# Mutating a nanobody against archaeal elongation factor 1-beta

The starting design was a 126-residue nanobody modelled against the beta sheet of archaeal elongation factor 1-beta. All structures and binding effects described here were computed, not measured.

Target: MGDVIVLIRVMPEDVGTDIEAIREEVKKRIPEGVRLRGLETKDIAFGLKAINVVVQMKDGAGGPDAVQQSFEKIPHVQSAEIMDMGLL

Starting nanobody: QVQLVESGGGLVQAGGSLRLSCAASGRDTDDLVFGWFRQAPGKEREIVGAILPDVSYAYYADSVRGRVTISRDYAQNTVYLQMNSLKPEDTAVYYCAARKLRREHYNFTEEDFDYWGQGTQVTVSS

The two are predicted to dock like this:
Amino acid sequence: MGDVIVLIRVMPEDVGTDIEAIREEVKKRIPEGVRLRGLETKDIAFGLKAINVVVQMKDGAGGPDAVQQSFEKIPHVQSAEIMDMGLL
Amino acid sequence: QVQLVESGGGLVQAGGSLRLSCAASGRDTDDLVFGWFRQAPGKEREIVGAILPDVSYAYYADSVRGRVTISRDYAQNTVYLQMNSLKPEDTAVYYCAARKLRREHYNFTEEDFDYWGQGTQVTVSS
Repeated sequence: MGDVIVLIRVMPEDVGTDIEAIREEVKKRIPEGVRLRGLETKDIAFGLKAINVVVQMKDGAGGPDAVQQSFEKIPHVQSAEIMDMGLL
Repeated sequence: QVQLVESGGGLVQAGGSLRLSCAASGRDTDDLVFGWFRQAPGKEREIVGAILPDVSYAYYADSVRGRVTISRDYAQNTVYLQMNSLKPEDTAVYYCAARKLRREHYNFTEEDFDYWGQGTQVTVSS
């Protein structure tokens, strides 16, 4: 049983949102047993930015969903969506 | 439709380096997962590594870890495979492949990739 790589896209509530604050909250909310592998800000459209997060964890029950749900609770985050999941 | 064209293959001596290129063209290429695969004579095609869009993250098969690097140039819409410390067992046809992002569980295996290049031969002599 190997690891899973998960790409999560975190969307701020509007174009004026403090992206750096959200990036810091993402780092703080990485659960025990989960590795942060990537954290990049991407321009989506019309000044709106997204935060793309890649995490790695053991394949098992509930791990990716738990991380996604934790990111949804970050202040000023509109959504956190699992965009891709790859089993290694 | 997405088209992939590999280049940069050739003959190289063991211990040497080689960089492969994969030029992508078509619609909606920005959100693709790109992978490099290889097939040695008489063997099944195997993943070398893959790079996710919009992050500086790539994963690599254990057989090549530490010796290869995948990178992407969005301006030129090109994905690279830099190979160092090449060994004779790295001799293979190398393929560039791509797939769309999918929320459901997908493997980083050839069955999950939709678009494929023609392949480029890499031969490592001792």

Numbering runs sequentially along each chain, with no antibody scheme. The nanobody's CDR3 loop lay along the target strand from Met83 to Leu87, forming backbone hydrogen bonds through Arg102 and Tyr106, while its Arg99 made a salt bridge with target Asp84. CDR2 covered a patch including target Ile5, Arg37, Glu40, Lys42 and Val54. Every mutation below was in the nanobody and was made on the best design so far.

## L101F and F108S

In CDR3, Leu101 packed against target Leu7 and Asp84, and Phe108 against target Gly86 and Leu88. With L101F and F108S, predicted affinity worsened sharply. No reliable pose emerged. The larger ring may have crowded one site while serine left the other bare.

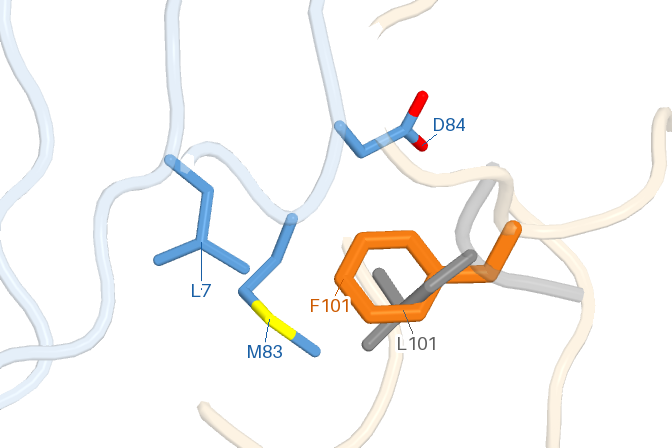
L101F near target Leu7, Met83 and Asp84, with the old side chain gray, the new one orange and target residues blue. In every panel, a dashed line is a polar contact in that particular model; the text counts only contacts that most of the models share.

## L101Y

This variant changed only Leu101, the neighbor of target Leu7 and Asp84. Its modelled grip loosened greatly, and its position on the target was uncertain. A rigid aromatic ring probably fitted poorly where the smaller, branched leucine had sat.

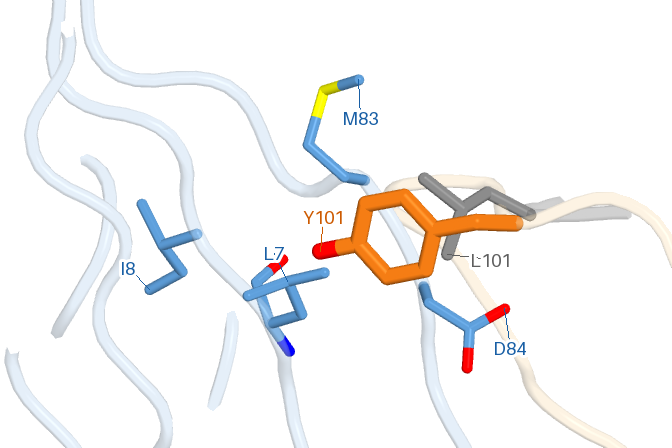
L101Y laid onto the earlier design's pose, near target Leu7, Ile8, Met83 and Asp84.

## R102L and Y106F

The backbone of Arg102 bonded to target Met83 and Asp84, and that of Tyr106 to target Met85 and Leu87. Together, R102L and Y106F were predicted to strongly disfavor complex formation, with no dependable pose. Both replacements keep the backbone groups needed for those bonds, so the original contacts do not explain the loss.

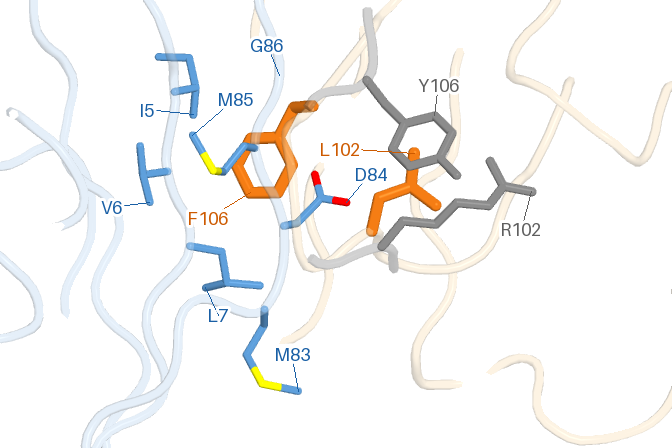
R102L and Y106F laid onto the earlier design's pose, near target Met83, Asp84, Met85 and Gly86.

## V33H, H105V and F108V

Val33 in CDR1 grazed target Asp84, His105 rested on target Met85, and Phe108 covered target Gly86 and Leu88. The call for V33H, H105V and F108V was that predicted binding was far down. The nanobody could not be placed with confidence. Losing the ring at 108 may have mattered, but any of the three could have been responsible.

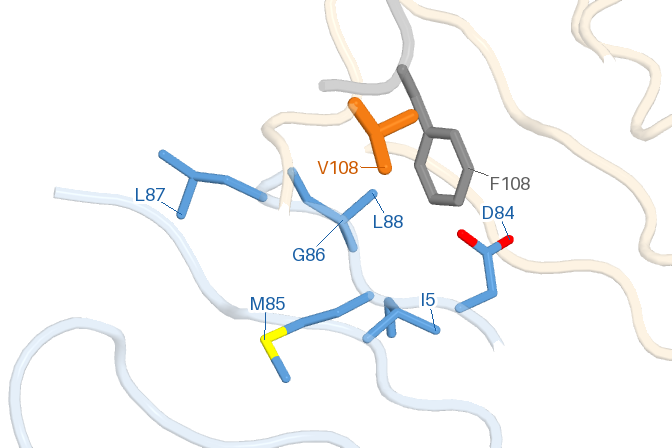
F108V near target Ile5, Gly86, Leu87 and Leu88.

## D30E, Y57F and L101P

Asp30 in CDR1 had no steady contact, Tyr57 in CDR2 lay on target Ile5, Arg37 and Val54, and Leu101 met target Leu7 and Asp84. Computed affinity worsened with D30E, Y57F and L101P, and the pose was unresolved. Proline, which restricts the backbone and has less reach than leucine, was one plausible cause.

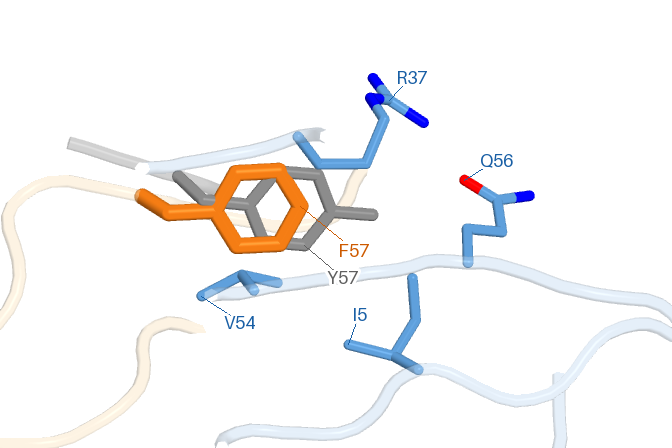
Y57F near target Ile5, Arg37, Val54 and Gln56.

## L52M, V55S and N107V

The nanobody's Leu52 packed on target Val54, its Val55 on target Glu40, Asn52 and Val54, and its Asn107 brushed target Leu87. The predicted grip of the L52M, V55S and N107V variant was much looser. No trustworthy pose was found, though serine at 55 may have supplied too little nonpolar surface.

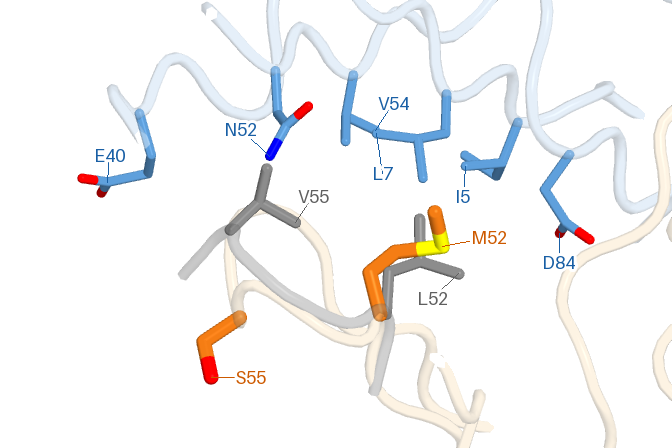
L52M and V55S laid onto the earlier design's pose, near target Leu7, Glu40, Asn52 and Val54.

## D54E and Y57K

The nanobody's Asp54 formed a salt bridge with target Lys42, and Tyr57 covered target Ile5, Arg37 and Val54. D54E with Y57K likely disfavored complex formation, by a wide predicted margin. The pose was uncertain, but lysine would bring positive charge toward target Arg37 and remove a ring from two hydrophobic neighbors.

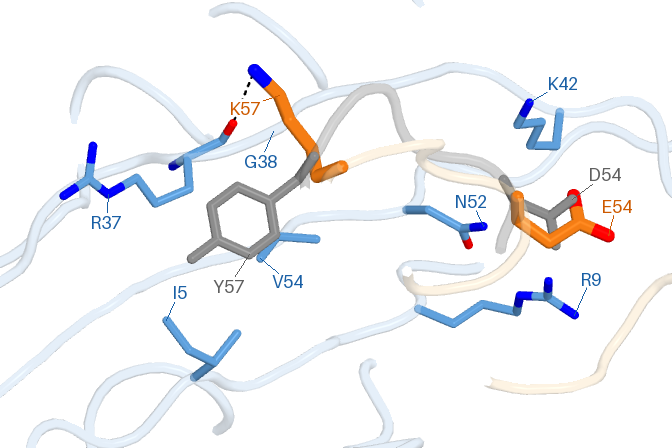
D54E and Y57K near target Ile5, Arg37, Lys42 and Val54.

## V33Y

Val33 had only glancing contact with target Asp84. For V33Y alone, predicted binding was far down, and no clear pose remained. There may have been little room for a ring here: a light contact does not guarantee empty space.

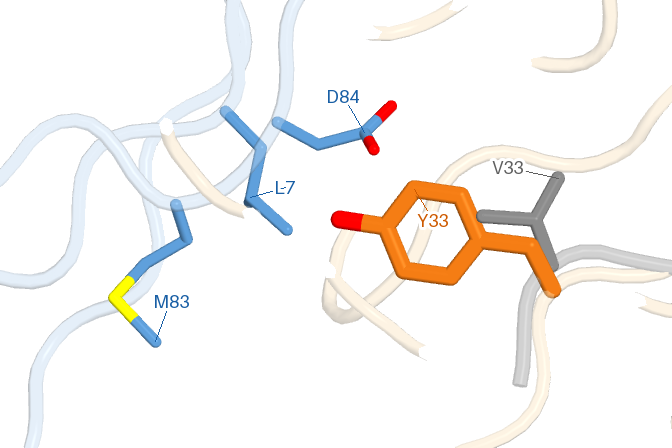
V33Y laid onto the earlier design's pose, near target Leu7, Met83 and Asp84.

## R99K, Y106I and F108W

Arg99 paired with target Asp84, Tyr106 bonded to the target's backbone, and Phe108 lay over target Gly86 and Leu88. With R99K, Y106I and F108W, modelled affinity fell steeply. Without a reliable pose, the cause stayed unclear, as all three mutations reshaped residues along the same strand. The starting design was still the best so far.

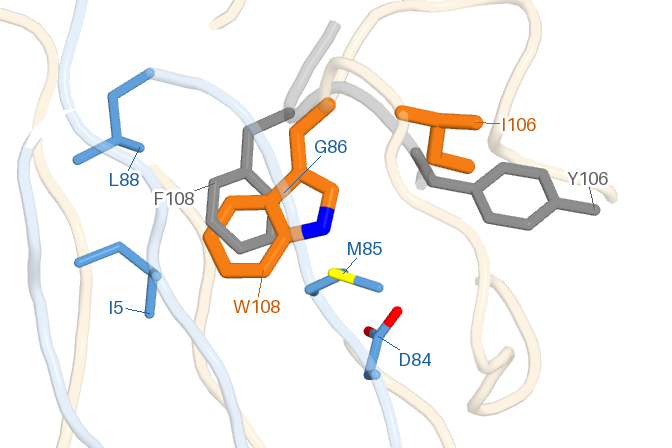
Y106I and F108W near target Asp84, Met85, Gly86 and Leu88.

## H105P

His105 in CDR3 packed against target Met85. The predicted grip of the H105P variant tightened greatly, making it the best design so far.

Pro105 touched both Met85 and Leu87 of the target. Nearby, Tyr106 gained packing on target Asp84 and Met85, and Arg103 gained a salt bridge with target Asp65, although Arg102 lost its backbone bond to Asp84. Proline's nonpolar ring probably suited its two greasy neighbors, and its rigidity may have held the loop in a favorable shape.

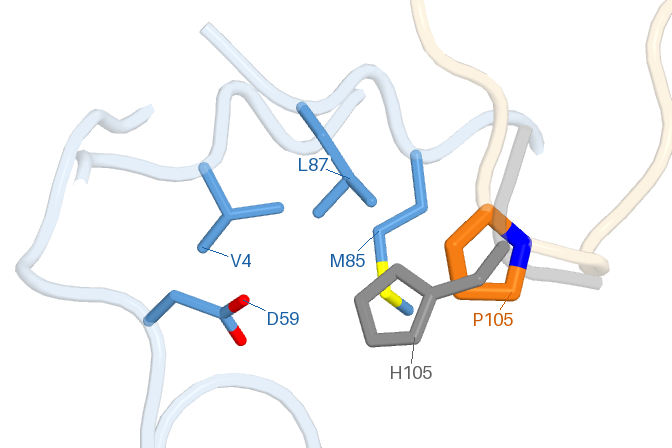
H105P near target Val4, Asp59, Met85 and Leu87.

## E104G

Glu104 only skimmed target Met85. E104G was predicted to strongly disfavor complex formation.

Gly104 skimmed the same residue, Asn107 lost its packing on target Leu87, and Arg102 regained its bond to target Asp84. These small changes hardly explain so large an effect. Glycine may have made the loop too flexible.

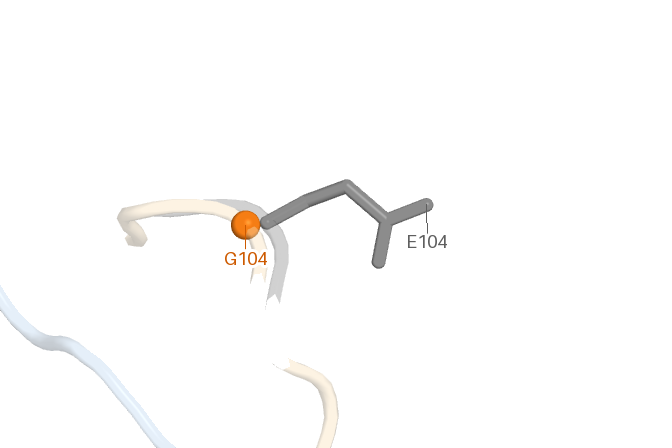
E104G, with no target residue close enough to be drawn.

## D54N, V55Q and R103H

The nanobody's Asp54 now formed salt bridges with target Arg9 and Lys42, and Val55 packed on target Glu40, Asn52 and Val54. Arg103 paired with target Asp65 and leaned on Ile82. The call for D54N, V55Q and R103H was a large drop in predicted binding.

The pose shifted, and the new residues at 54 and 55 kept only faint contacts. His103 hydrogen-bonded to target Glu81 and the backbone of Ile82, which apparently did not offset the lost packing and charge pairs.

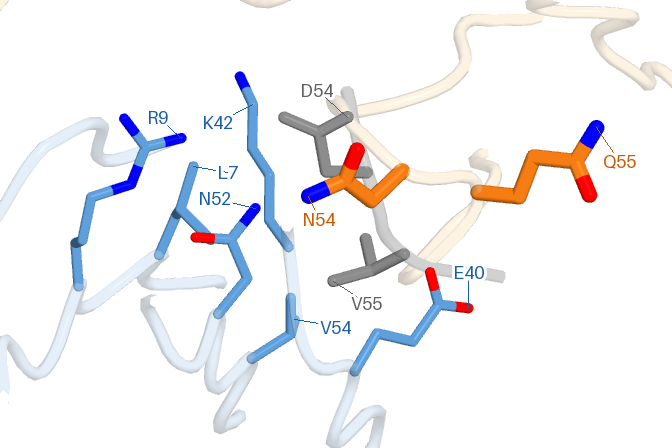
D54N and V55Q near target Arg9, Glu40, Lys42, Asn52 and Val54.

## Y59W, L101M and R103V

Tyr59 in CDR2 rested on target Leu88, Leu101 on target Leu7, Met83 and Asp84, and Arg103 engaged target Asp65 and Ile82. Predicted affinity worsened with Y59W, L101M and R103V.

Trp59 kept its contact, but Met101 no longer packed on Leu7, and Val103 lost the salt bridge and scarcely met the target. These losses may have outweighed a few contacts gained elsewhere.

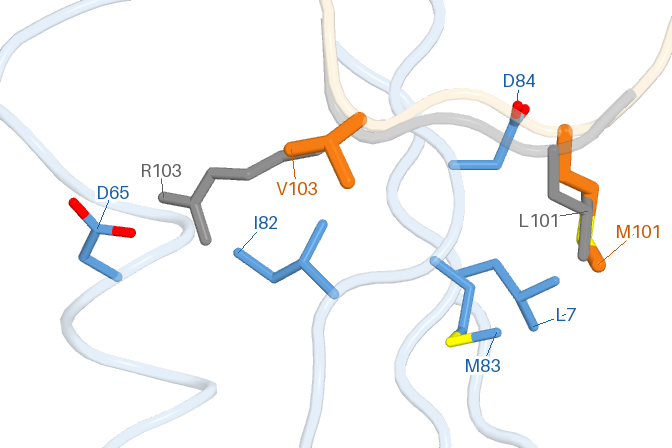
L101M and R103V near target Leu7, Asp65, Ile82, Met83 and Asp84.

## R103P and N107Y

Arg103 contacted target Asp65 and Ile82, while Asn107 packed on target Leu87. With R103P and N107Y, the modelled grip stayed about the same, and the H105P design remained the best so far.

Pro103 still packed on Ile82 and Tyr107 on Leu87. The Asp65 salt bridge was therefore probably dispensable, unless proline's rigidity or the new tyrosine compensated for it.

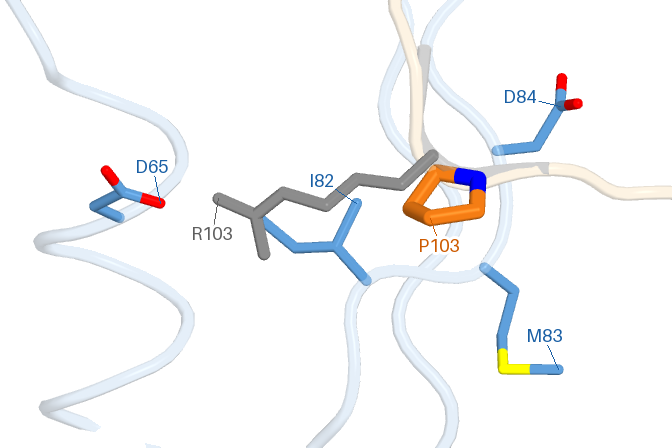
R103P near target Asp65, Ile82, Met83 and Asp84.

## P105G and F108Y

Pro105 sat against target Met85 and Leu87, and Phe108 spanned target Gly86, Leu87 and Leu88. P105G with F108Y was predicted to disfavor complex formation.

Gly105 hardly reached Met85, and positions 105, 107 and 108 all lost their packing on Leu87. New backbone bonds from Arg102 apparently did not compensate. Removing proline's ring and rigidity was the likelier cause.

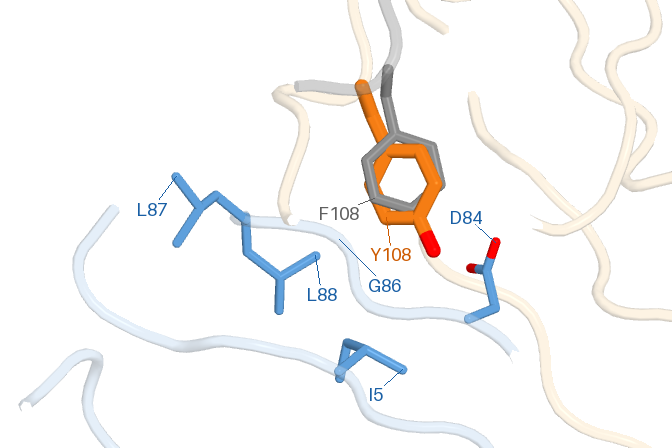
F108Y near target Ile5, Gly86, Leu87 and Leu88.

## S56D and F108Y

Ser56 in CDR2 now only brushed target Glu40, and Phe108 spanned target Gly86 to Leu88. For S56D with F108Y, predicted binding was up, and both were carried forward.

Tyr108 kept all of phenylalanine's contacts, while Asp56 sat close to the like charge of Glu40, normally a liability. The nanobody's Asp54 lost its bridge to target Arg9 and gained a backbone hydrogen bond to target Asn52, and Val55 traded Asn52 for target Gly38. The contacts do not clearly explain the gain, but tolerance of Tyr108 here pointed further toward P105G in the previous variant.

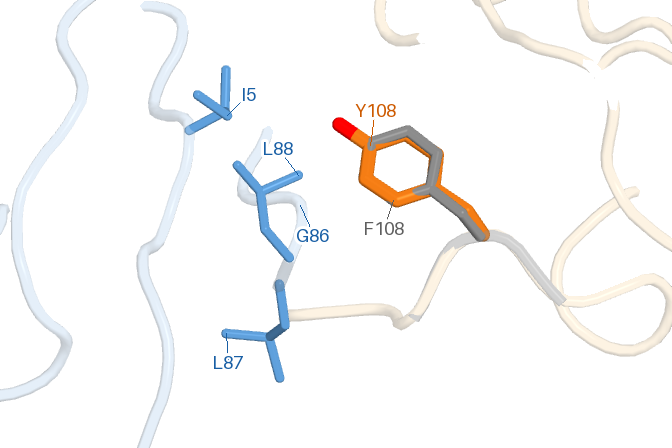
F108Y near target Ile5, Gly86, Leu87 and Leu88.

## D54G, N107R and D112E

The nanobody's Asp54 paired with target Lys42 and bonded through its backbone to target Asn52. Asn107 packed on target Leu87, and Asp112 in CDR3 had no steady contact. Predicted affinity improved with D54G, N107R and D112E, and all three were kept.

Gly54 gave up the salt bridge but retained the backbone bond, and Asp56 was no longer close to target Glu40. Arg107 packed on Leu87, which Tyr108 released, and reached the backbone of target Leu88 with a hydrogen bond. Glu112 stayed out of steady contact. Eased repulsion and the new bond may both have helped, though no mutation was isolated.

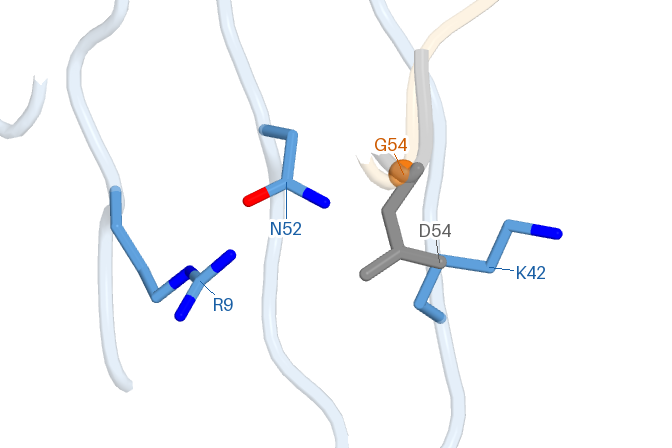
D54G near target Arg9, Lys42 and Asn52.

## L52W and R102S

The nanobody's Leu52 packed on target Val54, and Arg102 bonded backbone to backbone with target Met83. The predicted grip of the L52W and R102S variant loosened greatly.

Trp52 left Val54 for target Ile5, Leu7 and Asp84, hydrogen-bonding to the last. Ser102 added backbone bonds to target Asp84 and Met85, while Arg107 lost its bond to Leu88. The added contacts did not help, perhaps because tryptophan's bulk strained the fit.

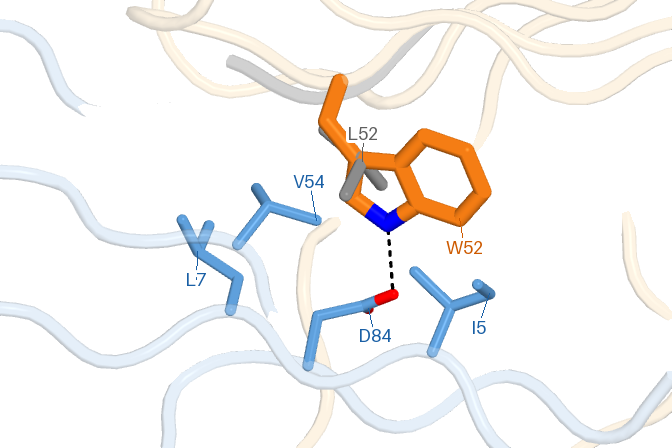
L52W near target Ile5, Leu7, Val54 and Asp84.

## The final design

The best design overall carried D54G, S56D, H105P, N107R, F108Y and D112E. It was predicted to bind far better than the start, with a confidently modelled interface.

Final nanobody: QVQLVESGGGLVQAGGSLRLSCAASGRDTDDLVFGWFRQAPGKEREIVGAILPGVDYAYYADSVRGRVTISRDYAQNTVYLQMNSLKPEDTAVYYCAARKLRREPYRYTEEEFDYWGQGTQVTVSS

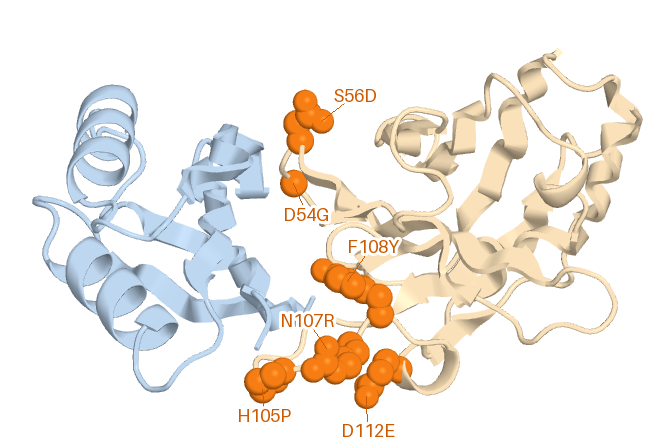
The final complex, with the target pale blue, the nanobody pale orange and side chains that differ from the start as orange spheres.

## What this target wants from a binder

The predictions favor a CDR3 that follows the target strand from Met83 to Leu87, with backbone pairing at nanobody positions 102 and 106, both left with their original side chains. The clearest preference is for proline at 105, against target Met85 and Leu87. Around it, the best design used leucine at 101, an aromatic ring at 108 over target Gly86 and Leu88, and arginine at 107 reaching the Leu88 backbone.

In CDR2, the favored arrangement keeps Leu52, Val55 and Tyr57 packed around target Val54, with Tyr59 on target Leu88, although these positions were only changed in combination. The final salt bridges joined nanobody Asp31 to target Arg9, Arg99 to Asp84 and Arg103 to Asp65. Not every charge pair appeared necessary, since those to target Lys42 and Asp65 could each be lost in a multiple mutant without a predicted penalty.

The predictions argue against tyrosine at 33 or 101 and glycine at 104, each costly on its own. Combined mutations also suggest avoiding glycine at 105, tryptophan at 52, polar residues at 55 and small side chains at 108. Extra hydrogen bonds appeared in several weaker variants, so the models seem to favor a snug fit and a well-shaped loop over simply adding contacts.